# An antibody against a DUF7352 domain-containing protein

This site poses a problem of mixed chemistry. On the target, a bacterial DUF7352 domain-containing protein, aspartates share a loop with proline and valine, while hydrophobic patches and arginines lie nearby. A binder has to cover greasy surface while giving partners to any charges it shields from water.

Target sequence: MQIWKFVLDPSVDPQAVKMPKGAEILTAREQGHNVCVWALVDPEAPTECRSFEVIGTGWEVPRRSRRYIGTAQIIDGSPLVFHVFEVM

Starting antibody Fv: VH: QVQLVQSGAEVKKPGASVKVSCKASGYTFTEHNMHWVRQAPGQGLEWVGWISPKHGRTFYAQKFRGRVTMTRDTSISTAYMELSRLRSDDTAVYYCARRNTFGRSNFSGFDPWGRGTLVTVSS VL: QAVLTQPPSVSGAPGQRVTISCTGSSSFLMPYVYIHWYQQLPGTAPKLLIYENNKRLSGVPDRFSGSKSGTSASLAITGLQAEDEADYYCQSFDLRKPEYVFGGGTQLTVL

Modelled complex:
Amino acid sequence: MQIWKFVLDPSVDPQAVKMPKGAEILTAREQGHNVCVWALVDPEAPTECRSFEVIGTGWEVPRRSRRYIGTAQIIDGSPLVFHVFEVM
Amino acid sequence: QVQLVQSGAEVKKPGASVKVSCKASGYTFTEHNMHWVRQAPGQGLEWVGWISPKHGRTFYAQKFRGRVTMTRDTSISTAYMELSRLRSDDTAVYYCARRNTFGRSNFSGFDPWGRGTLVTVSS
Amino acid sequence: QAVLTQPPSVSGAPGQRVTISCTGSSSFLMPYVYIHWYQQLPGTAPKLLIYENNKRLSGVPDRFSGSKSGTSASLAITGLQAEDEADYYCQSFDLRKPEYVFGGGTQLTVL
């Protein structure tokens, strides 16, 4: 088992991320200018597709089933705050 | 190899609706999002909205909310865009375009594009 | 309309270098978004050339290049050829709306 980092794009459409099957999503935070998700993975497992949404504070967001993962504050004087959800 | 095949040209009267189809092949339909972009004659490109085929989620540009509906049928790898209450200024070529949201780069431009569907609205 | 501003037209002779600019309004927060570039040949659908500011799509000649600095991005075409005569669009994401946005387009004429 290892912890892997996955970089996300701050866009409105769901992002498919290829992960080892059965990955346990740990948290989402900023790292530098990037929005990132960390997951505990079995590197030997076959891959599957996991879907994430990155939603900016103040954006209009339809009510839908989501699991909150974490919040990224881009730390360079930017007002940008992004909330990461897994799409269920 | 990867292809987006769109339905044929349509001629409509003001007030009618049109439904354009976009059949995907050469990739796993549910792993990428589908966007719709239109281009009026002699004009630039205008983004209309997206659909996520895996979940059926949609998001529309503010200009089209209330008039556009995007759907998909995953069993035939096909996305649809329906535009209602048509006006003459809706005359345009309507493109479907895949946004690569999978893997290594969690986003990208639009690739590939369908060849477009001309929708003509005339009174 | 587009909030990404491109010159309406540019021209060059075969073999020359041309550049096409794409300037975002200040509200777009250009440092936090990617710029992509498309070529549209007459009567055809747009084709992706450059993604994520400066990455060429597979099969795109290396005489096409992209860059981004500050509030502006640029597509450069070196060794200009007759078949490069087309319309060119930049595209990005408006973080405030939020919506995808195309530039107004630039018509490239090869002299």

Numbering is sequential along each chain. All structures and effects on binding are computed estimates, presumably reasonable but not measured. Each design edits the running best, initially the starting antibody.

## The heavy-chain loops and their light-chain neighbors

What does heavy-chain H55W + N106R + F107D with light-chain P98M do to predicted affinity? It reduces it sharply. Originally, heavy-chain H55 rests against target V87, and light-chain P98 against target V12 and W59. The variant has no reliable modelled placement, so contacts cannot identify a culprit.

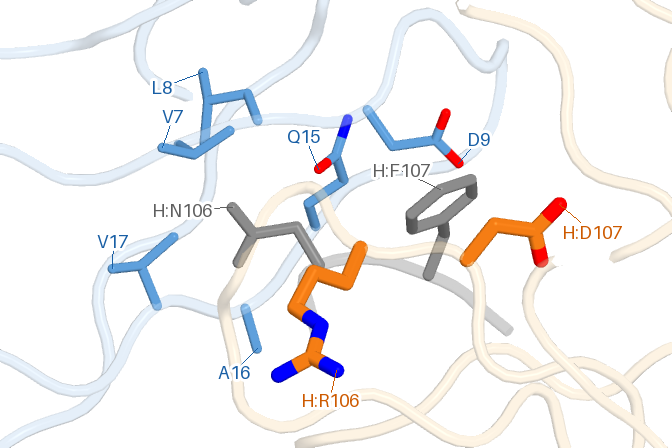
Heavy-chain N106R + F107D overlaid on the earlier pose, with old side chains gray, new ones orange, and target residues including V7, L8 and D9 blue. Dashes in these pictures mark polar contacts in a single prediction; the text goes by what most predictions agree on, which may be fewer bonds.

Would heavy-chain H35K + N106H with light-chain Y32S + L95A bind less well than the running best? Yes, less well, by prediction. Heavy-chain K35 forms a salt bridge with target D13, and heavy-chain H106 reaches target L8 and D9. However, the smaller light-chain residues give up target I74, D76, S78, L80 and F82, which may outweigh those gains.

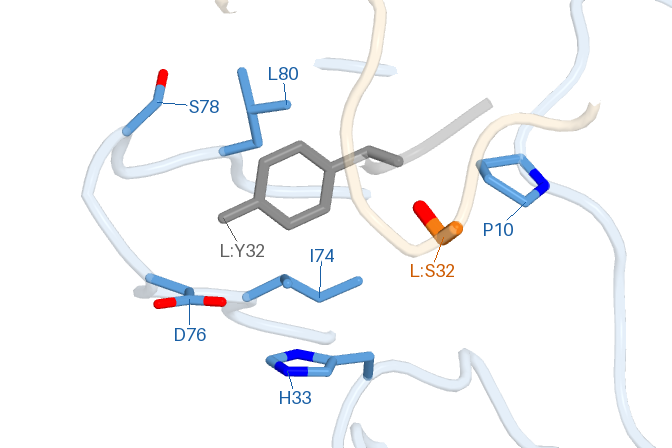
Light-chain Y32S with target I74, D76, S78 and L80.

With heavy-chain W50L + F59I + T101M and light-chain P98W, would the binder hold on more firmly? No, the expected hold is weaker. Heavy-chain W50 and F59 and light-chain P98 originally surround target V12. Reshaping that hydrophobic cluster may spoil its fit, though the new pose is uncertain.

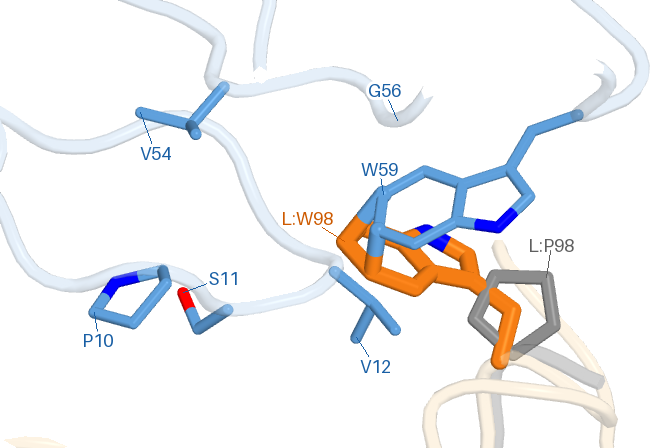
Light-chain P98W with target V12 and W59.

## Around the target's acidic loop

How does heavy-chain N33I + R99T + T101S + N106D change computed affinity? It lowers it greatly. Heavy-chain N33 hydrogen-bonds to target D13, and heavy-chain R99 pairs with target D9 and D13. No dependable pose emerges, but removing these partners while adding negative charge plausibly suits an acidic loop poorly.

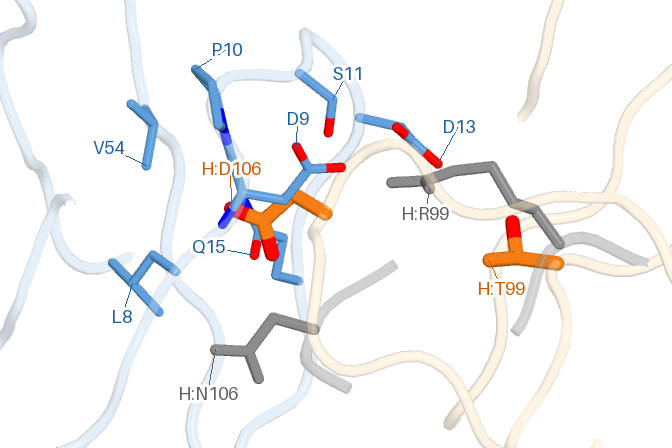
Heavy-chain R99T + N106D overlaid on the earlier pose, with target D9, S11 and D13.

Would heavy-chain T101W bind less well than the running best? No, it is predicted to bind about as well, and is not kept. The CDR-H3 threonine only grazes the target, whereas tryptophan lies against target D9, Q15 and A16. Extra contact alone brings no evident benefit.

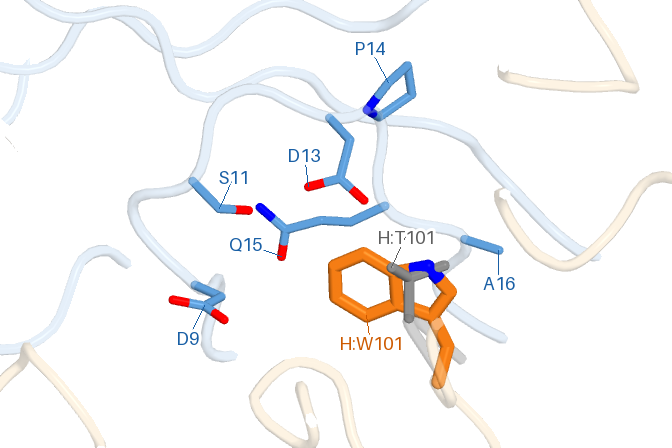
Heavy-chain T101W with target D9, Q15 and A16.

Would heavy-chain R99Q give a firmer hold? No, the modelled hold is far weaker. This CDR-H3 arginine forms salt bridges with target D9 and D13 and a hydrogen bond with target S11. With neutral glutamine the binder cannot be placed reliably, suggesting that arginine's charge and reach anchor the loop.

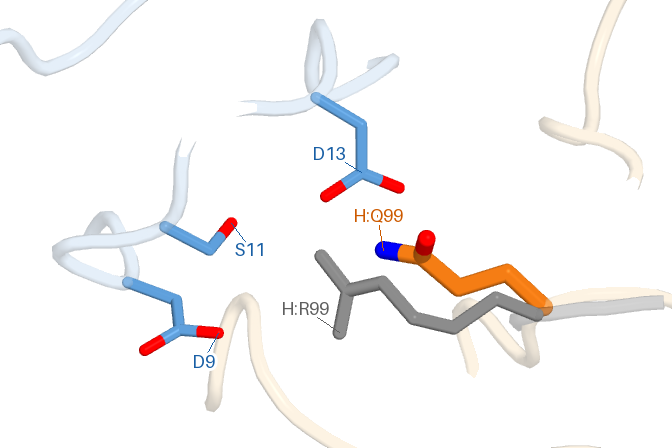
Heavy-chain R99Q overlaid on the earlier pose, with target D9, S11 and D13.

What does light-chain L29I + F93S + P98M + Y100R do to predicted affinity? It leaves it about the same, so the running best stays. Light-chain R100 gains a salt bridge to target D13, and light-chain M98 still covers target V12 and W59. The other two edits shed hydrophobic contacts, so gains and losses may cancel.

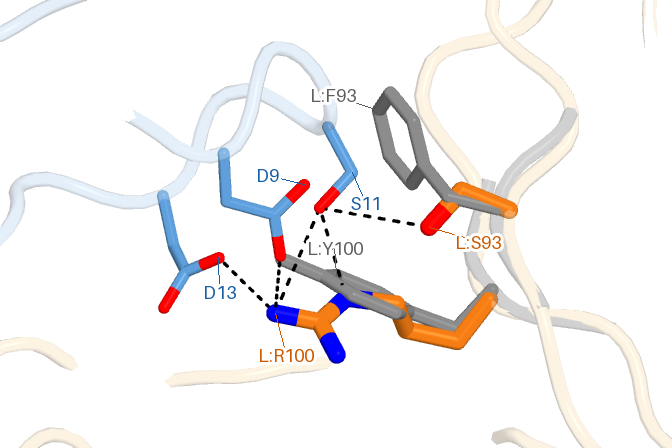
Light-chain F93S + Y100R with target D9, S11 and D13, the old binder overlaid on the new pose.

## Heavy-chain CDRs and CDR-L3

Would heavy-chain N33I + H55V + N106D + F107Y bind less well than the running best? Yes, far less well in the prediction. Isoleucine cannot reproduce the hydrogen bonds from heavy-chain N33 to target D13 and the P14 backbone. That may contribute, but without a trustworthy pose the cause stays open.

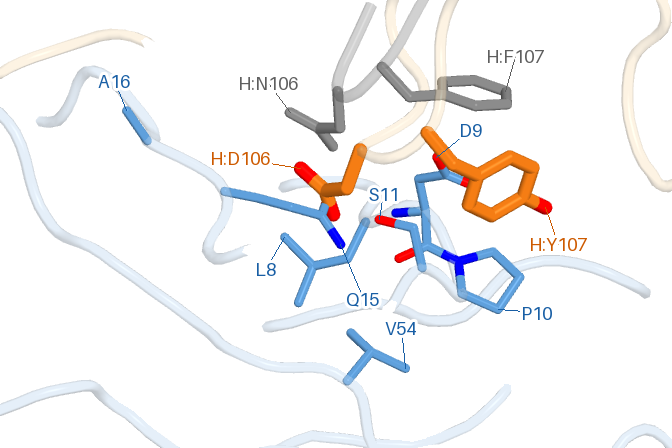
Heavy-chain N106D + F107Y overlaid on the earlier pose, with target L8, D9 and P10.

Had the binder carried heavy-chain H55D, would it hold more firmly? No, it is expected to hold about as firmly, and the edit is dropped. This CDR-H2 position trades packing against target V87 for a backbone hydrogen bond to target R64, while its neighbors lose some contacts. Histidine itself appears dispensable.

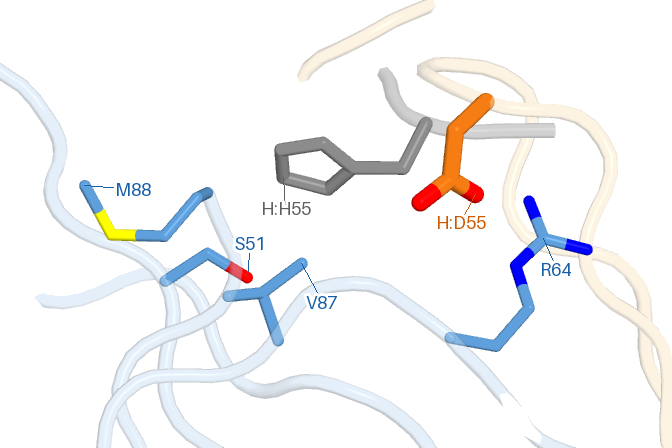
Heavy-chain H55D with target R64 and V87.

What happens to computed affinity with heavy-chain H55N + T101I + F107Y and light-chain P98W? It falls steeply. Tryptophan may be too bulky where light-chain P98 meets target V12 and W59, but the pose is unresolved and the other edits could be responsible.

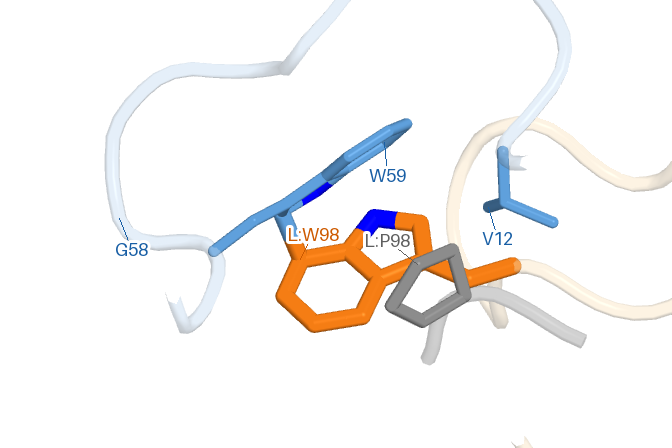
Light-chain P98W with target V12, G58 and W59.

Would light-chain P98S alone bind less well than the running best? Yes, predicted binding is weaker. Proline offers target V12 and W59 a nonpolar ring and restricts the CDR-L3 backbone. Small, polar serine probably sacrifices packing or loop shape, though its contacts cannot be assigned.

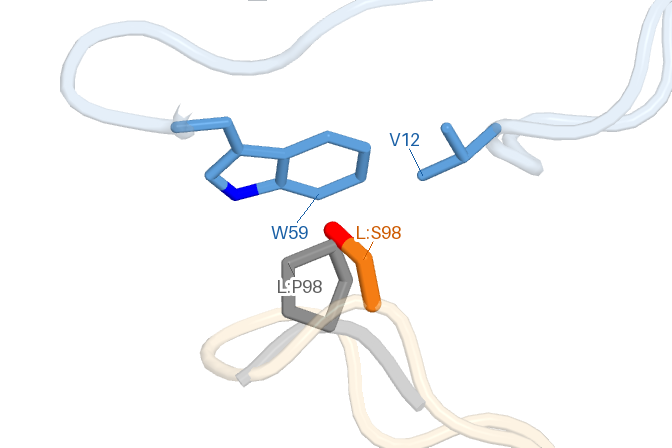
Light-chain P98S with target V12 and W59.

Would heavy-chain N33G tighten the hold? No, the modelled hold loosens. Glycine leaves this CDR-H1 position without its hydrogen bonds to target D13 and the P14 backbone, and some CDR-H2 contacts also disappear. The asparagine seems to help seat the heavy chain.

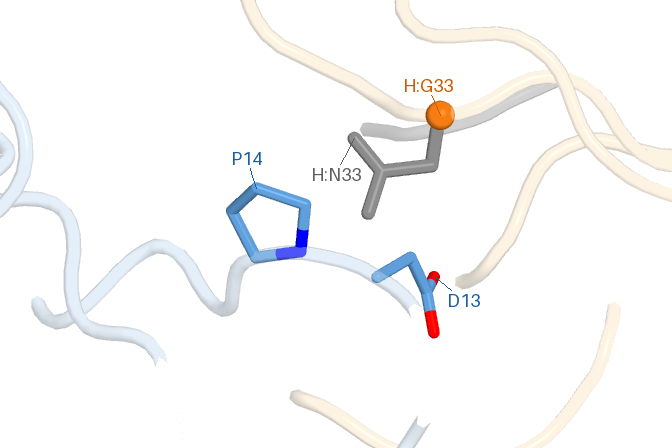
Heavy-chain N33G with target D13 and P14.

What does heavy-chain T58W + R99Y + F107E with light-chain Y32L do to predicted affinity? It reduces it. Tyrosine lacks the charge that heavy-chain R99 offers target D9 and D13, and leucine lacks the hydroxyl that light-chain Y32 can offer target D76. Either loss could matter, but the new arrangement is unclear.

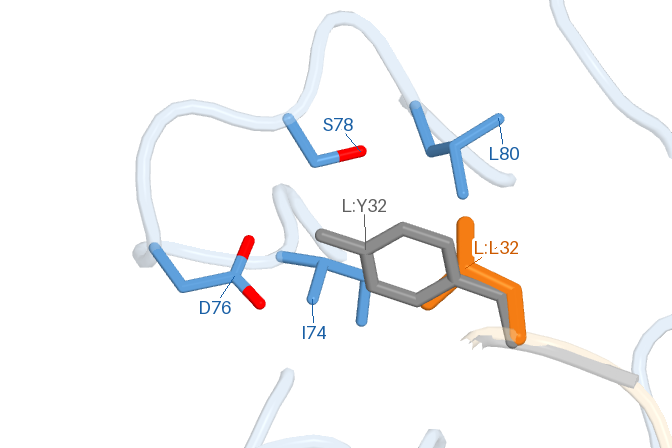
Light-chain Y32L overlaid on the earlier pose, with target I74, D76 and L80.

Would heavy-chain N106V bind less well than the running best? No, about as well by computation, so the starting antibody remains the running best. Valine touches target D9, where the CDR-H3 asparagine has no lasting contact. A nonpolar group presumably gains little beside a carboxylate.

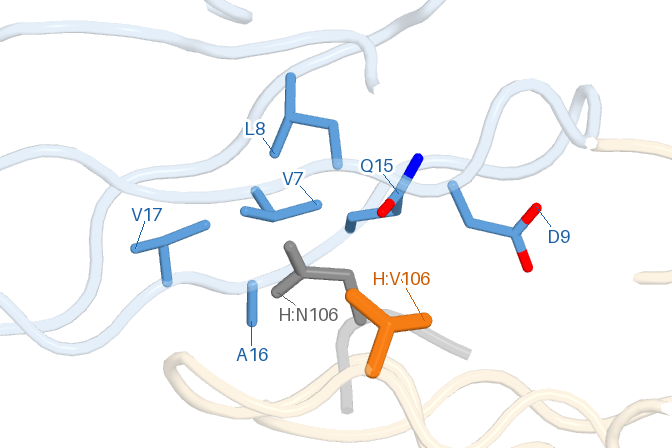
Heavy-chain N106V with target V7, L8 and D9.

## CDR-H2 and its surroundings

With heavy-chain H55F, would the binder hold on more firmly? Yes, more firmly in the prediction, and this design becomes the running best. Phenylalanine keeps histidine's contact with target V87 and adds target S51, so a more hydrophobic ring seems to suit these strands. Contacts also shift elsewhere: heavy-chain R104 reaches target V7, while heavy-chain R99 loses its hydrogen bond to target S11.

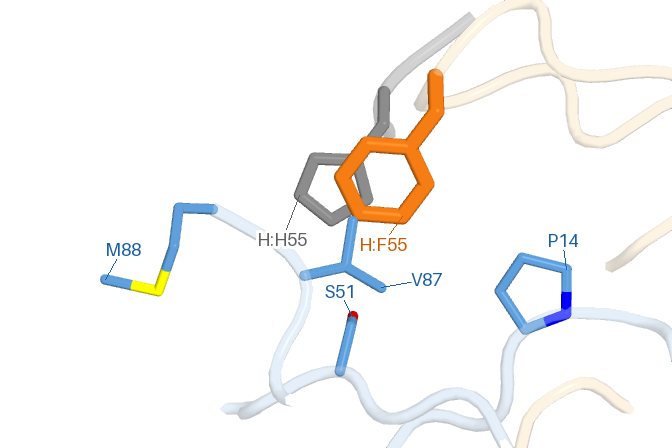
Heavy-chain H55F with target P14, S51 and V87.

What does adding heavy-chain R57S + G109A and light-chain Y34K + N53D do to predicted affinity? It raises it greatly, and all these edits join the running best. Heavy-chain R57 has a salt bridge to target E53 but sits close to the positive target R64 and R66. Serine gives up that bridge and hydrogen-bonds to target R64, plausibly relieving repulsion. Elsewhere, heavy-chain W50, K54 and N106 gain hydrogen bonds to target D13, S51 and the V7 backbone, respectively. The other new residues make no lasting target contact but could act indirectly, so no single edit earns the credit.

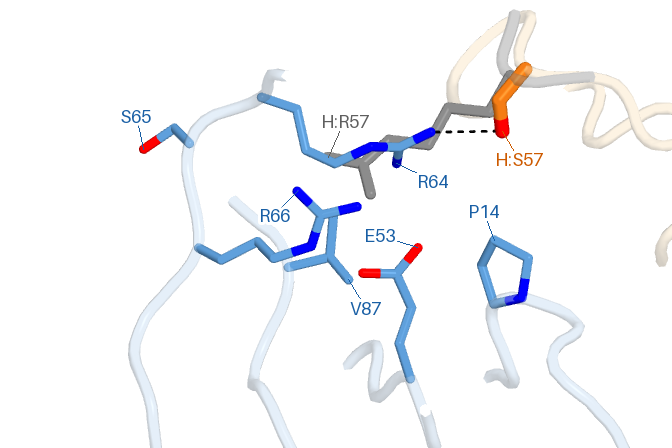
Heavy-chain R57S with target E53, R64 and R66.

Would heavy-chain N33K + H35R + W50Y + K54Q bind less well than this running best? Yes, it is expected to bind far less well. The edits replace hydrogen-bond partners of target D13 and S51, and no convincing pose results. Lysine and arginine complement an aspartate's charge, but may overcrowd a space already served by heavy-chain R99.

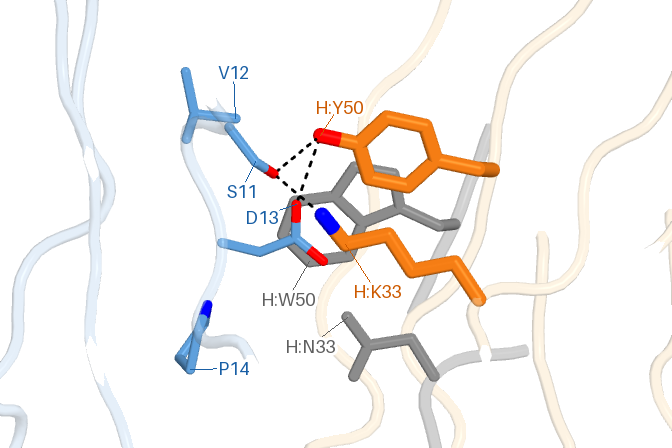
Heavy-chain N33K + W50Y with target V12, D13 and P14.

## The whole interface

The overall best design carries heavy-chain H55F + R57S + G109A and light-chain Y34K + N53D. Its interface is confidently modelled, and it is predicted to bind far better than the start.

Final sequence: VH: QVQLVQSGAEVKKPGASVKVSCKASGYTFTEHNMHWVRQAPGQGLEWVGWISPKFGSTFYAQKFRGRVTMTRDTSISTAYMELSRLRSDDTAVYYCARRNTFGRSNFSAFDPWGRGTLVTVSS VL: QAVLTQPPSVSGAPGQRVTISCTGSSSFLMPYVKIHWYQQLPGTAPKLLIYEDNKRLSGVPDRFSGSKSGTSASLAITGLQAEDEADYYCQSFDLRKPEYVFGGGTQLTVL

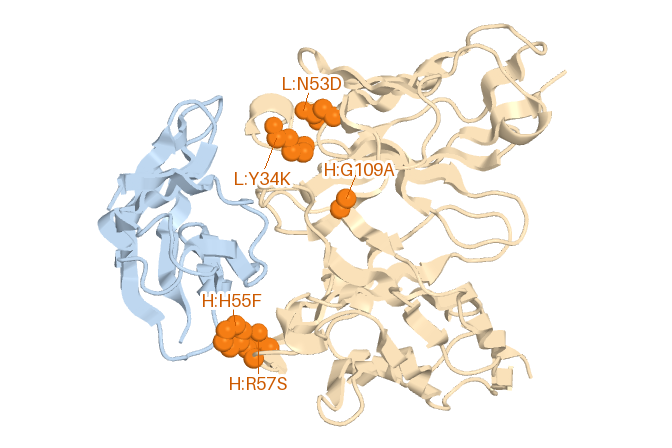
The final complex, with the target pale blue, the binder pale orange and side chains that differ from the start as orange spheres.

The predictions favor a polar network around target D9 and D13. Single edits support arginine at heavy-chain 99 and asparagine at heavy-chain 33. In the final model, heavy-chain H35, W50 and S108 and light-chain Y100 supply further hydrogen bonds.

Around that network, they favor nonpolar cover: phenylalanine at heavy-chain 55 against target P14, S51 and V87, and proline at light-chain 98 against target W59, where methionine is tolerated in one combination. Light-chain Y32, F93 and L95 extend the cover, though their individual worth is untested. Grouped edits also point to a small, neutral, polar residue at heavy-chain 57, beside the target's arginines.

The predictions argue against removing the charge at heavy-chain 99, stripping the side chain from heavy-chain 33 or putting serine at light-chain 98. More tentatively, they disfavor tryptophan at light-chain 98, several long cationic side chains crowded around target D13, and positive charge beside target R64 and R66.